# Mutating a minibinder against a bacterial repeat protein

The target is a bacterial repeat protein of the TIGR04042 family.

Target sequence: MPEVHFDLHWPDGSEMHCYSPSTVVRDYFHAGESYPLAEFLRLSHDALTLAGDRVEAKYGYRCSSADSQLLAIERRGRQFANQARARVTVTRIDPPVAVTTVAVTTKES

Starting binder: SVALAEKNMRDVVKKLRILKKKRKSPLFKDMLHHLRNQWKYHYERNRGISKEFTRLAQEAKDLIIELQQ

In silico complex, binder last:
Amino acid sequence: MPEVHFDLHWPDGSEMHCYSPSTVVRDYFHAGESYPLAEFLRLSHDALTLAGDRVEAKYGYRCSSADSQLLAIERRGRQFANQARARVTVTRIDPPVAVTTVAVTTKES
Amino acid sequence: SVALAEKNMRDVVKKLRILKKKRKSPLFKDMLHHLRNQWKYHYERNRGISKEFTRLAQEAKDLIIELQQ
Repeated sequence: MPEVHFDLHWPDGSEMHCYSPSTVVRDYFHAGESYPLAEFLRLSHDALTLAGDRVEAKYGYRCSSADSQLLAIERRGRQFANQARARVTVTRIDPPVAVTTVAVTTKES
Repeated sequence: SVALAEKNMRDVVKKLRILKKKRKSPLFKDMLHHLRNQWKYHYERNRGISKEFTRLAQEAKDLIIELQQ
């Protein structure tokens, strides 16, 4: 199961380079999209918890990188909790979503 | 935190030592790949945070190199 990296811009413009041990994060986020902070935190919790659960089901141990990534996201998000309109942008997802590859990059022949 | 970073790297070392005893597992290569990614995650984000972390990160790296052979 391939890993995925995704990049964020926080409301203050700062960047975070994120890791997931599973492609499931691509079902929760779209590259280039901006999310309300509360929604972003909920989606991150669900996506990284599921990714960590899949590792645990397969290998029998918790994925400490998925857990640490979620903690880092939650800790950083708390720094913006007093901003009613705070948004987080997912700037990049690597490898990219397969639908984007199929639908956009080539003429249909 | 320093304590959490050290704990997480120590857990990676522990899991690599367990994996060393399971070279015949059909999941061996997948588990090694995953543990290398966990090592890389913690190393890149905590490099230089303490002497103990540096020691644990080196121990994990040496195990990964050994198990890749």

All structures and outcomes here are computed predictions, not experimental measurements.

## 1. K15R and D30E

In the starting binder, our first reference, Lys15 on helix 1 touches target Tyr61 and hydrogen-bonds to the target's Arg62 backbone. Asp30 on helix 2 rests against target Tyr59. Is K15R with D30E predicted to be an improvement?

Result: Yes, and this mutant becomes the reference. Arg15 keeps only the tyrosine contact, while Glu30 adds a salt bridge to target Lys58 and a hydrogen bond to target Tyr59. Glutamate's longer reach may help, although neither mutation is tested alone.

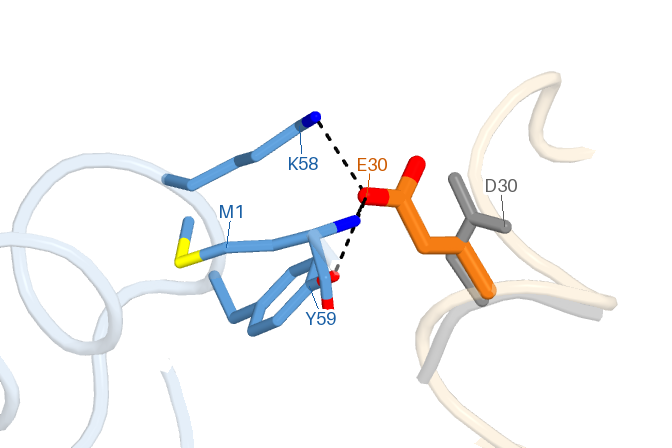
D30E beside target Met1, Lys58 and Tyr59, with the old side chain gray, the new one orange and target residues blue. Each close-up shows one of several predicted models, with close polar atoms joined by dashes; only those that persist from model to model count as bonds in the text.

## 2. L27Y

Leu27, on binder helix 2, only grazes target Lys58 and Tyr59. How does L27Y change predicted affinity?

Result: It probably lowers it. Tyr27 finds no lasting contact, so the larger ring may fit poorly at this edge.

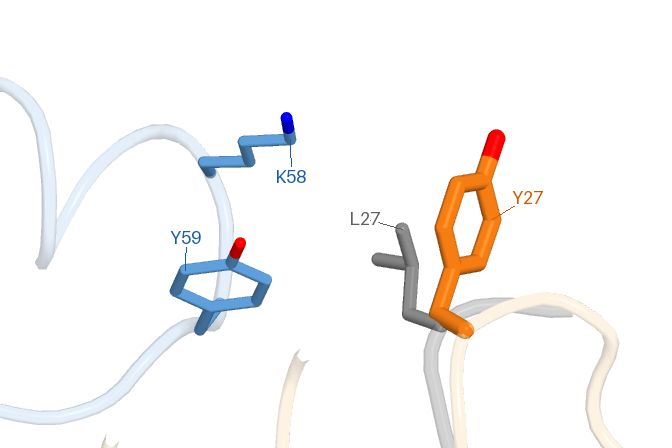
L27Y beside target Lys58 and Tyr59.

## 3. M31F and Y41Q

On helix 2, Met31 touches target Tyr59. Tyr41 lies against target Tyr19, Ser65, Ser68 and Gln69, hydrogen-bonding to the last one's backbone. How would you characterise the outcome of M31F with Y41Q?

Result: Predicted binding is severely impaired. Phe31 touches target Tyr59 and Tyr61, but Gln41 retains only target Tyr19 and Ser65, and neighbouring hydrogen bonds rearrange. Losing the broad ring at 41 is a plausible cause, though Phe31 may contribute.

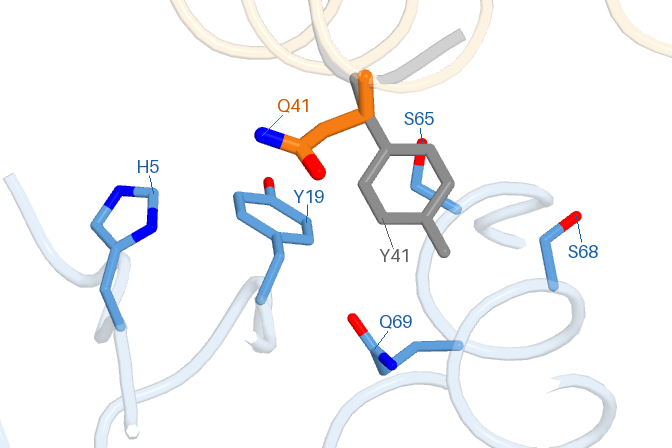
Y41Q beside target His5, Tyr19, Ser65, Ser68 and Gln69.

## 4. M31A

M31A shortens the binder side chain that meets target Tyr59. True or false: is this mutant predicted to bind less tightly than the reference?

Result: True. Ala31 still touches that tyrosine, but a methyl group presumably covers less of the ring than methionine does.

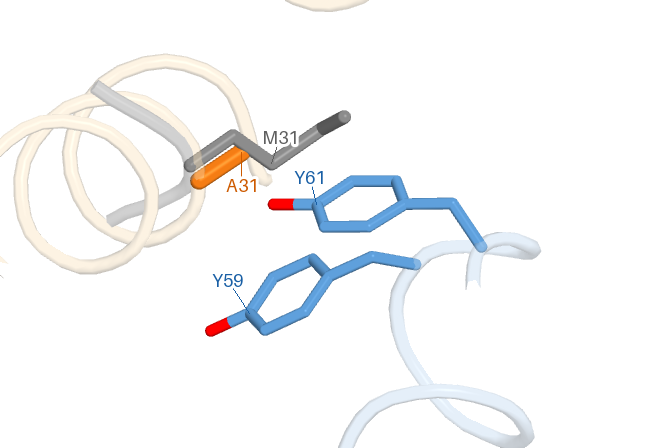
M31A beside target Tyr59 and Tyr61.

## 5. N37I

Asn37, on helix 2, hydrogen-bonds to target Glu3 and leans on target Tyr19. Is N37I predicted to improve on the reference?

Result: No, they are roughly equal, and Asn37 stays. Isoleucine keeps the tyrosine contact without the hydrogen bond, suggesting that the bond is dispensable or that nonpolar packing offsets it.

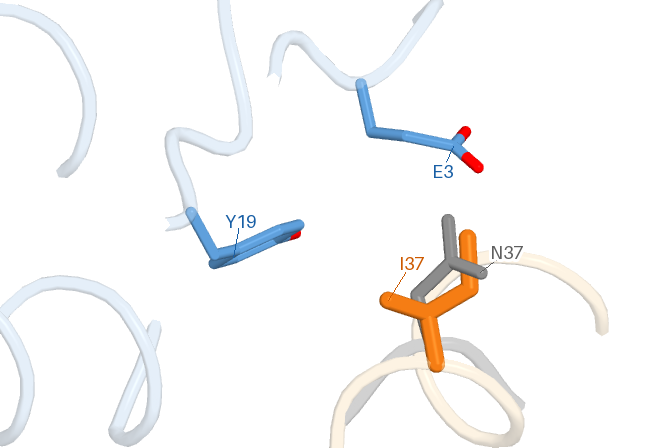
N37I beside target Glu3 and Tyr19.

## 6. H42K

His42, on helix 2, both touches and hydrogen-bonds to target Ser64. What does H42K do to expected affinity?

Result: It probably lowers it greatly. The mutant cannot be placed reliably on the target, so its contacts are unknown. A flexible, charged lysine may be a poor substitute for a compact ring.

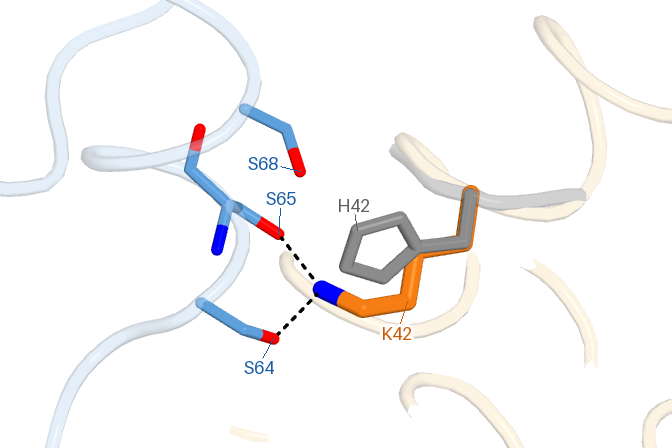
H42K beside target Ser64, Ser65 and Ser68.

## 7. E30L and H42S

The binder's Glu30 pairs with target Lys58 and bonds to target Tyr59, while its His42 engages target Ser64. How would you describe binding after E30L with H42S?

Result: It is predicted to be severely impaired, and no trustworthy bound arrangement emerges. Leucine cannot form a salt bridge and serine lacks histidine's reach, so either or both could be responsible.

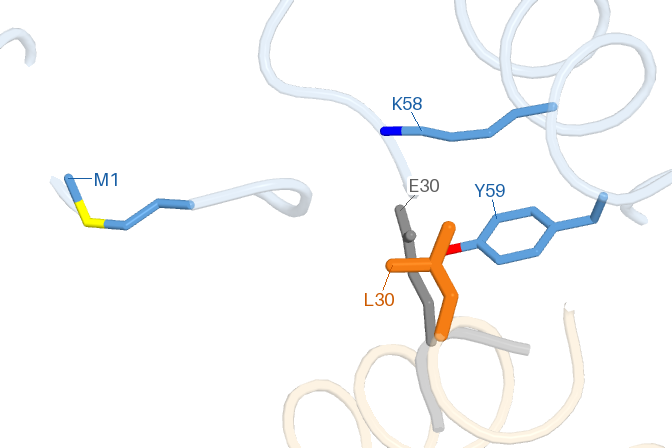
E30L beside target Met1, Lys58 and Tyr59.

## 8. E30F

E30F puts an aromatic ring where the binder's glutamate meets target Lys58 and Tyr59. True or false: is modelled binding weaker than the reference's?

Result: True, far weaker. Phe30 still touches the tyrosine but forms neither the salt bridge nor the hydrogen bond, and binder His34 loses its bond to target Tyr61. Packing apparently cannot replace an acid beside this lysine.

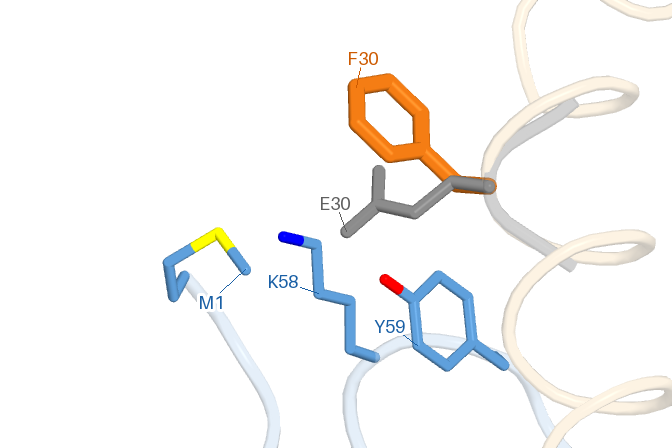
E30F beside target Met1, Lys58 and Tyr59.

## 9. R15W and Y41Q

The binder's Arg15 rests on target Tyr61, and its Tyr41 spans target Tyr19, Ser65, Ser68 and Gln69. Is R15W with Y41Q a predicted improvement?

Result: No, a step backward. Trp15 touches target Gly60 and Tyr61, Gln41 again gives up target Ser68 and Gln69, and binder His34 loses target Val55 and Tyr61. Both mutants containing Y41Q suffer, which implicates it without isolating it.

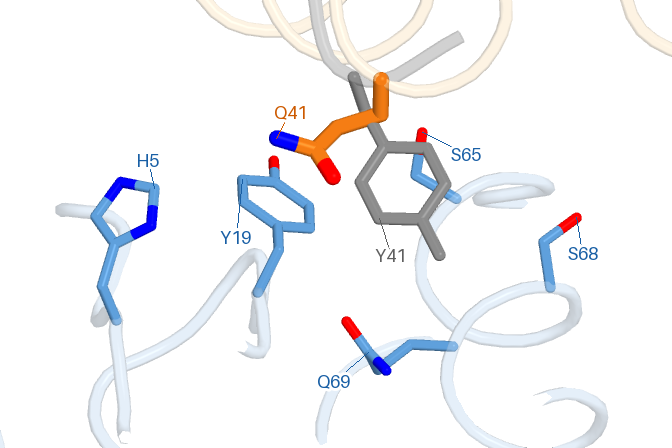
Y41Q beside target His5, Tyr19, Ser65, Ser68 and Gln69.

## 10. L35I

Leu35, on helix 2, sits against target Tyr61. How does L35I change computed affinity?

Result: It probably lowers it. Ile35 keeps that contact, but binder Asn8 leaves target Ser64 and binder Gln38 loses its bond to the target's Ser65 backbone. Branching nearer the backbone may shift how the helix sits.

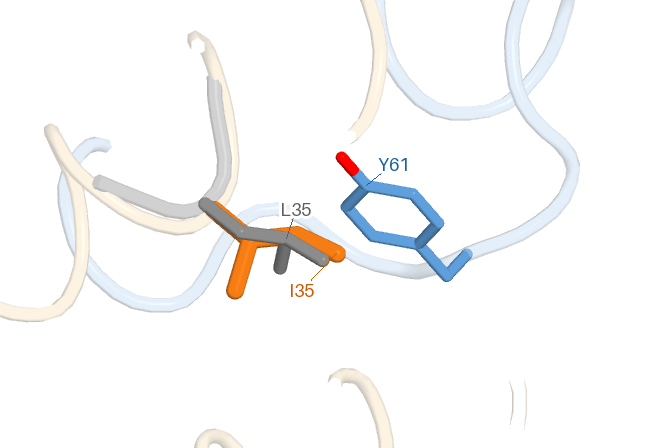
L35I beside target Tyr61.

## 11. H42Q

H42Q swaps the binder's ring at target Ser64 for a neutral amide. How would you characterise the outcome?

Result: Predicted binding is impaired, though less than with lysine. Gln42 hydrogen-bonds to target Ser64 and Ser68 but loses histidine's packing, and binder His34 parts from target Val55 and Tyr61. The ring's shape seems to matter beyond its hydrogen bonding.

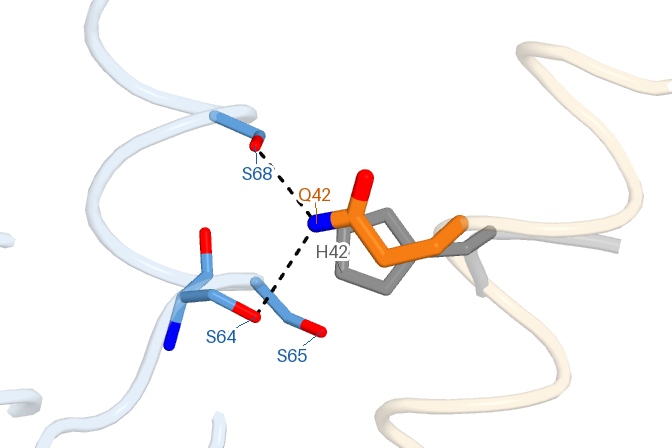
H42Q beside target Ser64, Ser65 and Ser68.

## 12. M31A and Q38D

Met31 touches target Tyr59. Gln38, further along helix 2, contacts target Cys63 and hydrogen-bonds to target Ser64 and Ser65. True or false: does M31A with Q38D weaken predicted binding?

Result: False; it is roughly equal, and the reference stays. Asp38 bonds to both serines and the Ala31 backbone bonds to target Tyr61, although binder His34 loses target Val55 and Tyr61. Since M31A alone is harmful, Q38D appears to compensate.

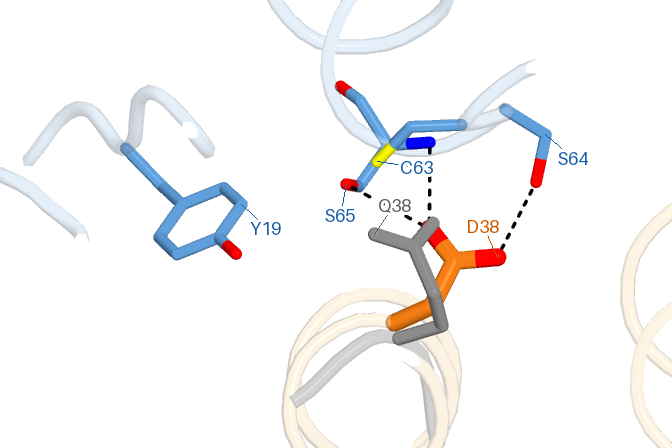
Q38D beside target Tyr19, Cys63, Ser64 and Ser65.

## 13. W39Y

Trp39, on helix 2, makes no persistent contact with the target. Is W39Y predicted to improve on the reference?

Result: Yes, and it joins K15R and D30E in the new reference. Tyr39 has no lasting target contact either, so the contacts do not explain the gain.

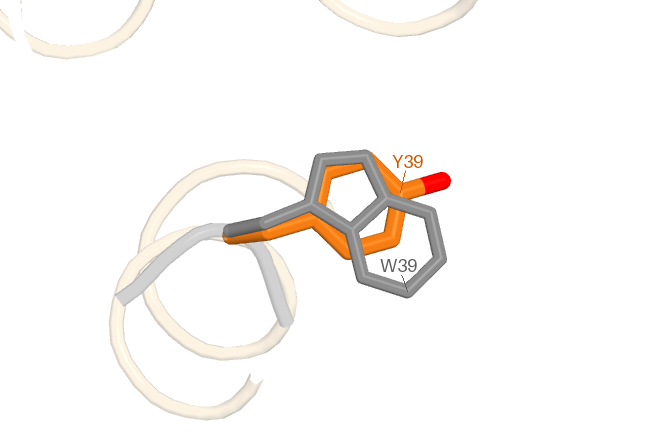
W39Y, with no target residue near enough to draw.

## 14. L35F and Q38L

In this reference, Leu35 meets target Tyr61, while Gln38 touches and hydrogen-bonds to target Ser65. How does L35F with Q38L affect expected affinity?

Result: It probably lowers it sharply, and the modelled complex is too uncertain to read. Phenylalanine may crowd the tyrosine, or branched leucine may fit poorly at 38; the effects cannot be separated.

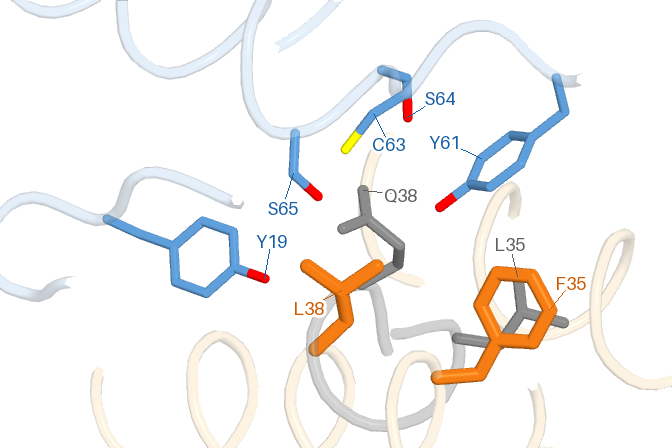
Q38L and L35F beside target Tyr19, Tyr61, Cys63, Ser64 and Ser65.

## 15. R45Q

Arg45, late in helix 2, hydrogen-bonds to the backbone of target His17. How would you describe binding after R45Q?

Result: It is predicted to be severely impaired. Gln45 holds no stable contact, and binder Gln38 loses a bond to target Ser65. Arginine's length probably lets it secure this end of the interface.

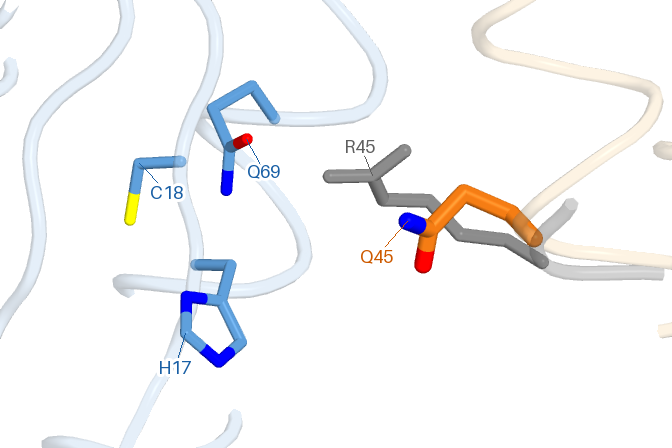
R45Q beside target His17, Cys18 and Gln69.

## 16. Q38M

Q38M replaces the binder amide that bonds to target Ser65 with a flexible, nonpolar chain. True or false: is this mutant expected to bind less tightly than the reference?

Result: False; it is predicted to bind more tightly, and Q38M is kept. Met38 settles against target Cys63 and Ser64, and binder Glu30 regains a hydrogen bond to target Tyr59. Close packing by an unbranched chain seems to outweigh the lost polar bonds.

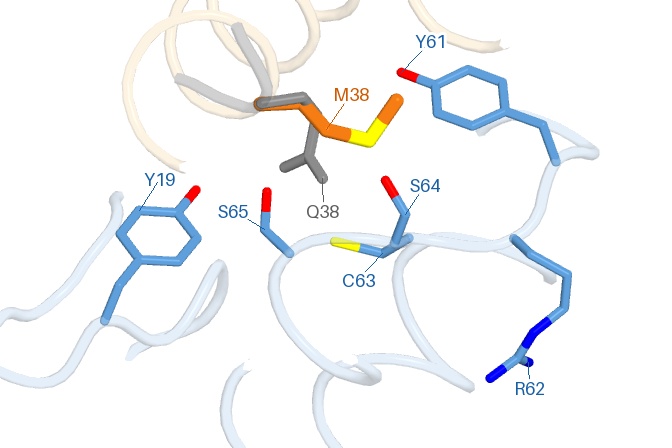
Q38M beside target Tyr19, Tyr61, Arg62, Cys63, Ser64 and Ser65.

## What this target wants

The best design carries K15R, D30E, Q38M and W39Y. It is predicted to bind far better than the start, with a confidently modelled interface.

Final binder: SVALAEKNMRDVVKRLRILKKKRKSPLFKEMLHHLRNMYKYHYERNRGISKEFTRLAQEAKDLIIELQQ

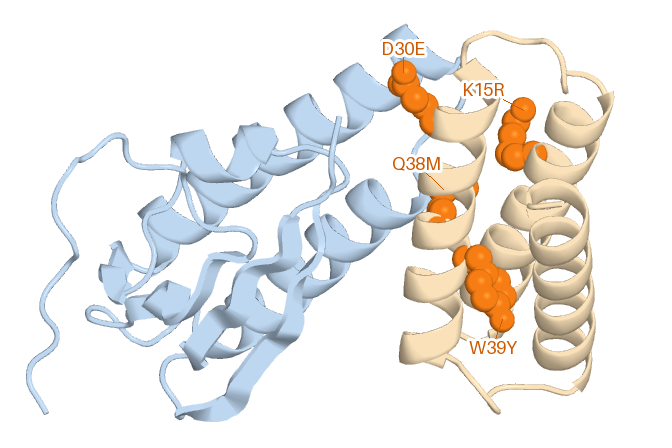
The final complex, with the target pale blue, the binder pale orange and mutated side chains as orange spheres.

Binder helix 2 carries most of the interface. Facing target Lys58, Tyr59 and Tyr61, the predictions favor an acidic glutamate at 30, a long nonpolar methionine at 31 and leucine at 35. Binder Arg15 and the unmutated His34 also cover this patch.

Along the target's Cys63 to Gln69 stretch, they favor flexible methionine at 38, histidine's ring at 42 and probably tyrosine at 41. Arginine at 45 reaches the target's His17 backbone. Tyrosine is preferred to tryptophan at 39, and position 37 tolerates isoleucine.

The predictions argue against tyrosine at 27, phenylalanine at 30, alanine alone at 31, isoleucine at 35, lysine or glutamine at 42, and shortening the binder's Arg45 to glutamine.